The target is TusB, a subunit of a sulfurtransferase complex, from a Xanthomonadales bacterium. The site is built around a short strand, with flanking loops and helices that mix exposed hydrophobic side chains with polar ones. The binder is a nanobody, numbered sequentially along its chain rather than by an antibody scheme. Every structure and every verdict on binding here is a computed prediction, not a measurement.

Target sequence: MDSNLHLVLGSADSFDACRQFVRQGDAVLLADAGVMALAGDLTGFSSEVPLLALHADVAARGLLQRAQTLPVQLVDDAQWAELVTAHTHTLSWK

Starting nanobody: QVQLVESGGGVVQPGRSLRLSCAASGSTFRRMSMGWYRQAPGKQRELVASISWTGIFKNYADSVKGRFTISRDNSKNTMYLQMNSLKPEDTAVYYCYANNRLNQYDDDDDVEDYWGQGTQVTVSS

This is the structural model for those sequences.
Amino acid sequence: MDSNLHLVLGSADSFDACRQFVRQGDAVLLADAGVMALAGDLTGFSSEVPLLALHADVAARGLLQRAQTLPVQLVDDAQWAELVTAHTHTLSWK
Amino acid sequence: QVQLVESGGGVVQPGRSLRLSCAASGSTFRRMSMGWYRQAPGKQRELVASISWTGIFKNYADSVKGRFTISRDNSKNTMYLQMNSLKPEDTAVYYCYANNRLNQYDDDDDVEDYWGQGTQVTVSS
């Protein structure tokens, strides 16, 4: 069964667009400016779809303390590579 | 408070399979990293496999890689260890382990550990 890794790079708006297409078996990785979705409203995002974010990008934007209150897994570059290999496709959102 | 209860242990012949289950109860289960440890007589407790709270990141001891598969079903608050191609050297008490670490970046001083009582696995001819 095909599965998508959704790489959200652009903004919280890019996350809002992405979440409309997320399906069971997918995962969402926030990176670069996309980590700003953590400062926004995550209400209604599925608890069954993993939400992840690059630690370095979250830290660079001062969002570490906020992330600790949210259901997000912080990952490094090696874990990003593992995420890519664990999914059939990677889709980017800017 | 989290409680962990293992099941699925037993006595099997070499080459056979067993599936261990770890049922968890408590208010914080769904955000816990989990794993299996084992301890053979006269040996130190060793990590067998671990799984992140999201279920995405898995790690295995070299001695079980390719034979054992860890998984979790958060809707059932249960973690599993599928043990295929069992060998006599896999004989041990297997312990379910969990902690409240969500990320590798969490402060170690804030991490709380939980252990099950263990289930015996014996692989003998």

At the outset, the nanobody's CDR2 lies against target P50, L52, the stretch from P71 to V75, and the helix carrying Q79, E82 and L83. CDR3 reaches target H55, Q73, L74, D76 and Q79, while CDR1 touches target P71. All replacements are in the nanobody, and each design is compared with the parent, the best design up to that point.

## Design 1: L102I/Y105R

In CDR3, L102 only grazes target Q73, while Y105 rests against target H55 and L74. With L102I/Y105R, the nanobody is less likely to bind, by the model. No reliable pose emerges. Trading an aromatic ring for a charge beside a leucine is a plausible cost, but the two replacements cannot be separated.

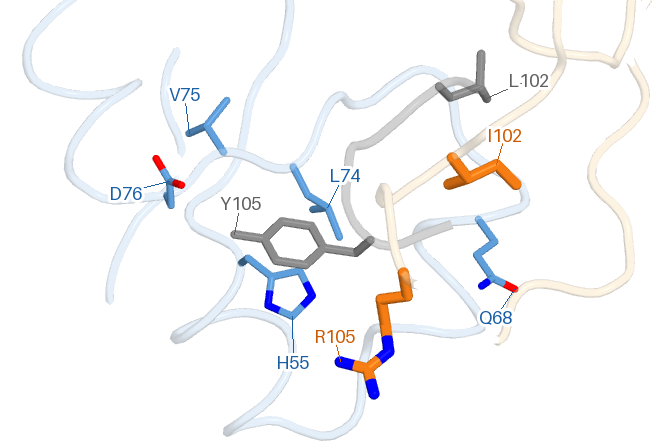
L102I/Y105R near target H55, L74 and D76, with old side chains gray, new ones orange and target residues blue. In every panel, a dashed line is a polar contact in that particular model; the text follows the consensus of the predictions, so the two can differ.

## Design 2: R31Y/I56V

R31 in CDR1 leans on target P71, and I56 in CDR2 sits against target P50, L52 and L83. R31Y/I56V leaves the predicted likelihood of binding about where it was. The pose is uncertain, so I cannot say what either new side chain touches. The parent stays.

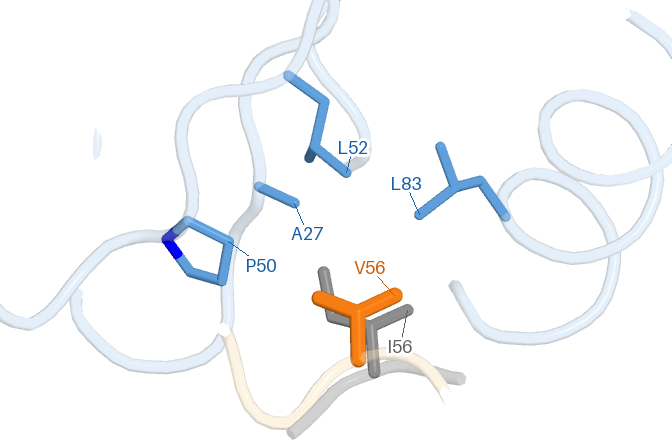
I56V with target A27, P50, L52 and L83.

## Design 3: I56V

Alone, I56V removes one carbon from the side chain covering target P50, L52 and L83. By the model, this design is about as likely to bind as the parent, which is retained. Valine keeps P50 and L83 but loses L52, and nanobody R31 comes off target P71. The patch seems to tolerate a slightly smaller aliphatic residue.

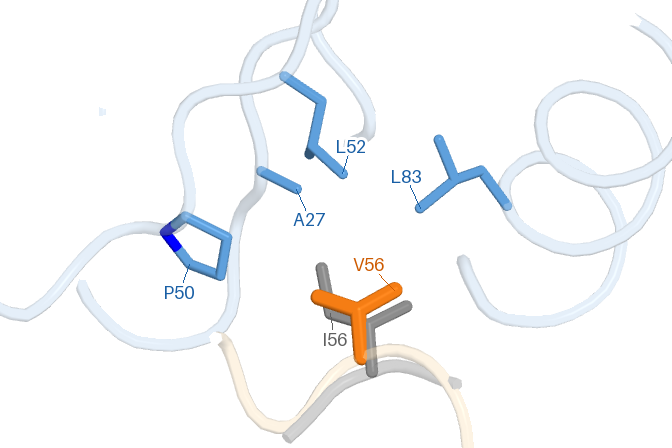
I56V beside target P50, L52 and L83, with A27 also drawn.

## Design 4: W53V

W53V replaces the CDR2 tryptophan that lies across target P71, V72 and Q73. The model finds binding less likely and offers no dependable pose. A broad ring suits a proline and the extended chain beside it, and valine probably cannot cover that surface.

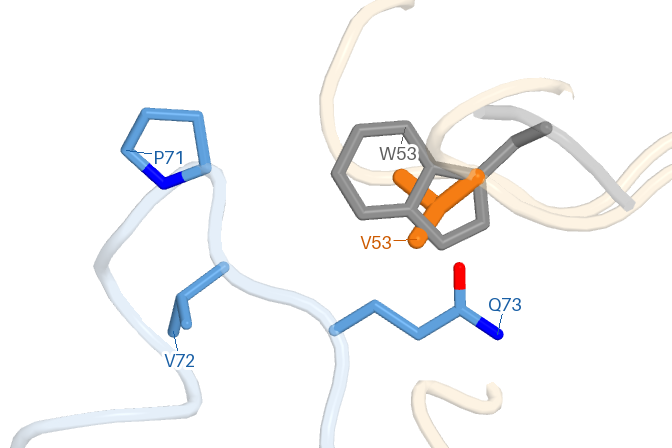
W53V next to target P71, V72 and Q73.

## Design 5: F57V

F57 in CDR2 spans target L52, Q73, V75, Q79, E82 and L83, between strand and helix. F57V makes the nanobody less likely to bind, by the model. Its placement is uncertain, but a short side chain would presumably leave much of this partly hydrophobic surface uncovered.

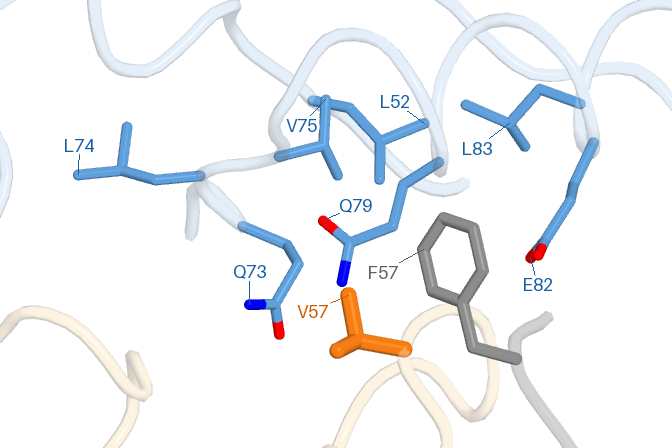
F57V among target L52, Q73, V75, Q79, E82 and L83.

## Design 6: N103D

N103 in CDR3 lies against target Q73 and L74 and hydrogen-bonds to the L74 backbone. N103D keeps the shape and adds a negative charge. The modelled chance of binding is essentially unchanged, and the replacement is not kept. Without a trustworthy pose, whether the hydrogen bond survives remains open.

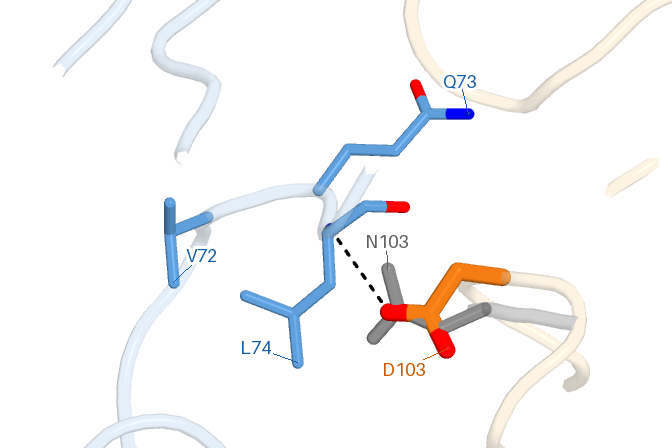
N103D alongside target V72, Q73 and L74.

## Design 7: S52L

S52L enlarges a CDR2 serine that makes only glancing contact with target Q73. This design is less likely to bind, by the model, and cannot be placed with confidence. Leucine may crowd the glutamine while offering its amide no hydrogen-bonding partner.

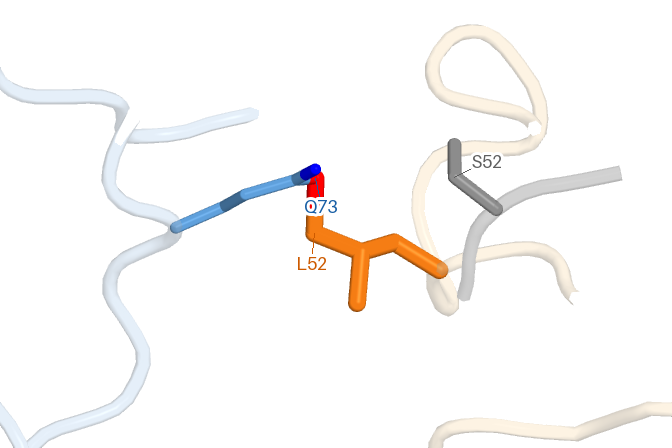
S52L facing target Q73.

## Design 8: R101K/L102R

In CDR3, R101 has no consistent target contact, and L102 just brushes target Q73. With R101K/L102R, the model rates the nanobody more likely to bind, and this becomes the parent. K101 still makes no steady contact, but R102 hydrogen-bonds to the backbone of target Q68 and L70. Arginine is a long, multiple donor, well suited to carbonyls exposed at the end of a helix. That is the likely explanation, although the lysine may contribute too.

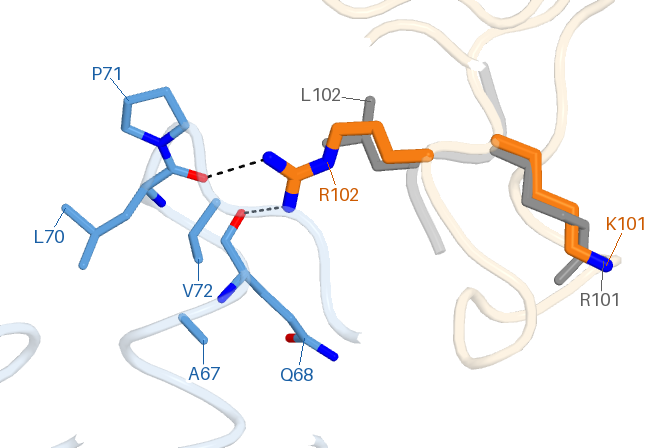
R101K/L102R with target A67, Q68, L70, P71 and V72.

## Design 9: M32L

M32L changes a CDR1 residue that has no regular contact with the target. Binding is more likely, by the model, so the replacement joins the parent. L32 makes no lasting contact either, and the contacts at this position do not explain the gain. An effect on the nanobody's own loop packing is possible.

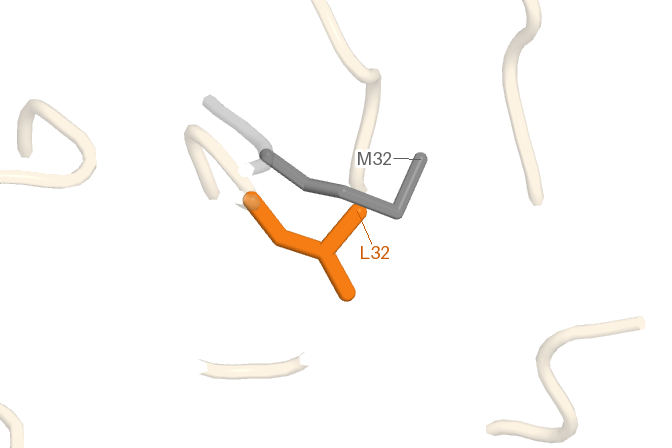
M32L, with no target residue close enough to draw.

## Design 10: R102K

In the current parent, R102 hydrogen-bonds to the backbone of target Q68, L70 and V72. R102K preserves the positive charge. The model judges this design less likely to bind. Lysine keeps the bonds to Q68 and L70 but loses V72, suggesting that charge alone is not enough and that arginine's wider spread of donors matters.

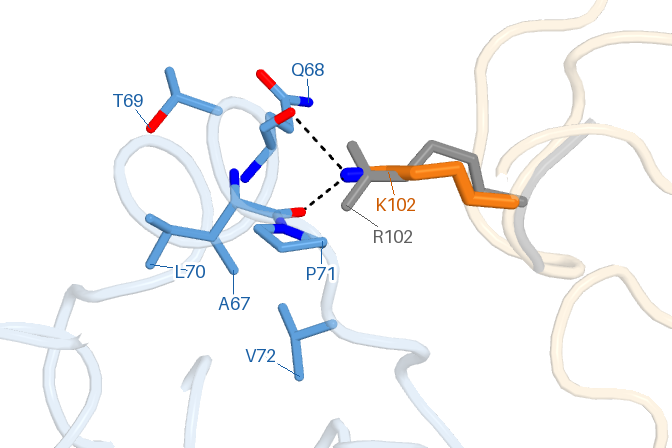
R102K by the target segment from A67 to V72.

## Design 11: I56F/Y105L

I56F/Y105L alters two packing residues, I56 against target P50, L52 and L83, and Y105 against target H55 and L74. The result is far less likely to bind, by the model, with no credible pose. Phenylalanine may be too bulky for the first patch, or leucine a poor substitute for the ring at the second, and this pair cannot tell us which.

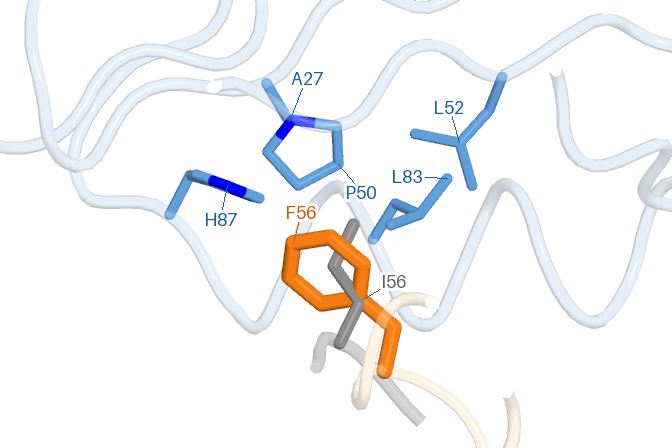
I56F with target A27, P50, L52, L83 and H87.

## Design 12: R102Y

R102Y puts an aromatic ring in place of the arginine bonded to the backbone of target Q68, L70 and V72. The predicted likelihood of binding falls sharply, and the pose is unresolved. Tyrosine's single hydroxyl on a rigid ring probably cannot reproduce that network.

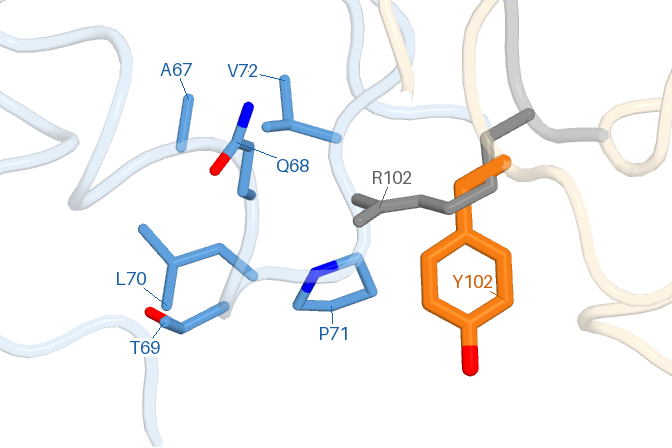
R102Y beside target Q68, L70, V72 and their neighbors.

## Design 13: Q104T

Q104 in CDR3 hydrogen-bonds to target D76 and Q79. With Q104T, the model considers binding much less likely and settles on no clear pose. Threonine is polar but shorter, so I suspect it cannot reach these partners.

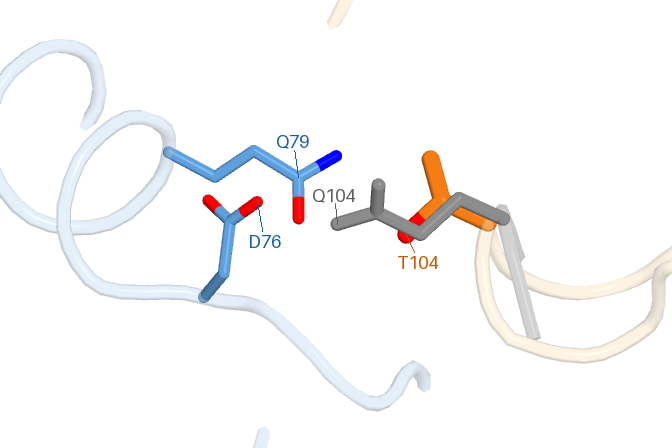
Q104T opposite target D76 and Q79.

## Design 14: N103K/Y105P

N103 now rests on target L74, and Y105 on target H55 and L74. N103K/Y105P is far less likely to bind, by the model. No pose is secure enough to interpret. Proline removes the aromatic surface and constrains the backbone, while lysine brings a charge near a leucine, and either could disturb CDR3.

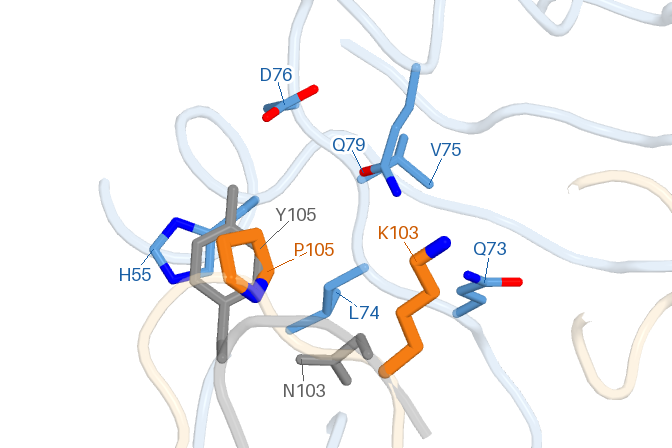
N103K/Y105P laid onto the earlier design's pose, near target H55, Q73, L74 and D76.

## Design 15: R102Y/Q104E

R102Y/Q104E replaces both the arginine bonded to the target backbone at Q68, L70 and V72 and the glutamine bonded to target D76 and Q79. By the model, this nanobody is much less likely to bind. Y102 lies against target L70 and P71 without the arginine's hydrogen bonds, and E104 scarcely reaches target Q79. Nanobody N103 regains its contact with target Q73 and its bond to the L74 backbone, evidently too little to compensate. Glutamate may be repelled by target D76, but R102Y alone is already very costly, so the effect of Q104E is unclear.

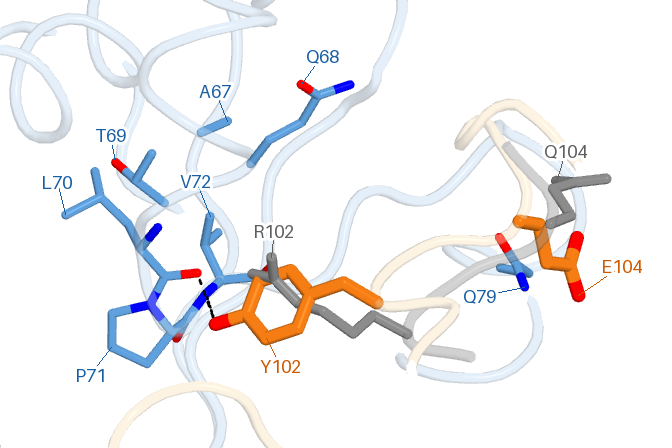
R102Y/Q104E with the target segment from A67 to V72, and Q79.

## Design 16: S52D

S52D places a carboxylate at the CDR2 serine that skims target Q73. The design is more likely to bind, by the model, and becomes the parent. D52 hydrogen-bonds to Q73, as now do nanobody N103 and the backbone of R102. Meanwhile, nanobody T54 loses its hydrogen bond to Q73, F57 its contact with Q73, and N103 its contact with target L74. A compact acceptor seems to suit the glutamine amide where leucine does not, and may reorganize the bonds around it.

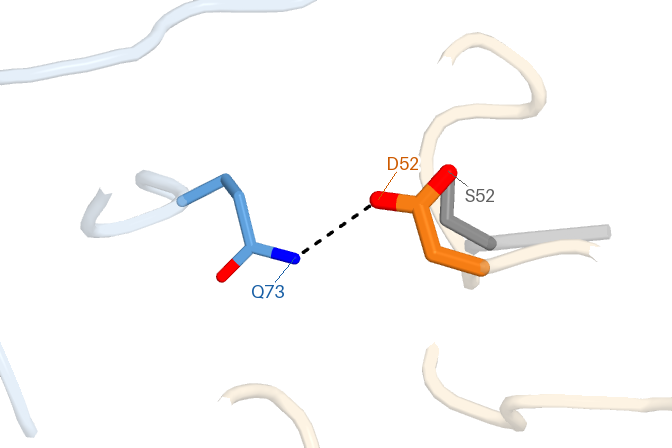
S52D with target Q73.

## What the target asks of a binder

The best design overall carries M32L/S52D/R101K/L102R. By the model, it is far more likely to bind than the starting nanobody, and its interface is predicted with confidence.

Final nanobody: QVQLVESGGGVVQPGRSLRLSCAASGSTFRRLSMGWYRQAPGKQRELVASIDWTGIFKNYADSVKGRFTISRDNSKNTMYLQMNSLKPEDTAVYYCYANNKRNQYDDDDDVEDYWGQGTQVTVSS

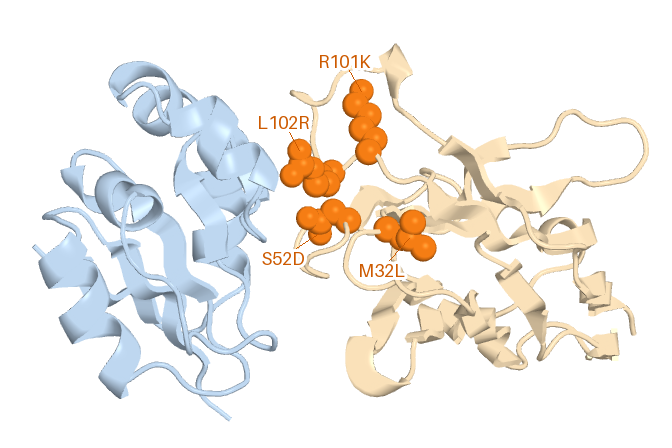
The final complex, with the target pale blue, the nanobody pale orange and side chains that differ from the start as orange spheres.

The predictions favor large aromatics at nanobody positions 53 and 57, with tryptophan over target P71 to Q73 and phenylalanine against target L52, V75 and the helix bearing L83. Between them, position 56 accepts isoleucine or valine against target P50 and L83. Y105 covers target H55 and L74 and seems worth keeping, though it was only ever replaced in pairs.

Around this packing, the model prefers specific polar partners: aspartate at 52 for target Q73, glutamine at 104 for target D76, and arginine at 102, which in the final complex bonds to the target Q68 backbone and, through its own backbone, to Q73. Nanobody R30 also forms a salt bridge with target E48, whose value is untested, and leucine at 32 is favored for reasons its contacts do not reveal. The predictions argue against shrinking either CDR2 aromatic to valine, putting leucine at 52, shortening 104 to threonine, or exchanging arginine 102 for lysine or, especially, tyrosine.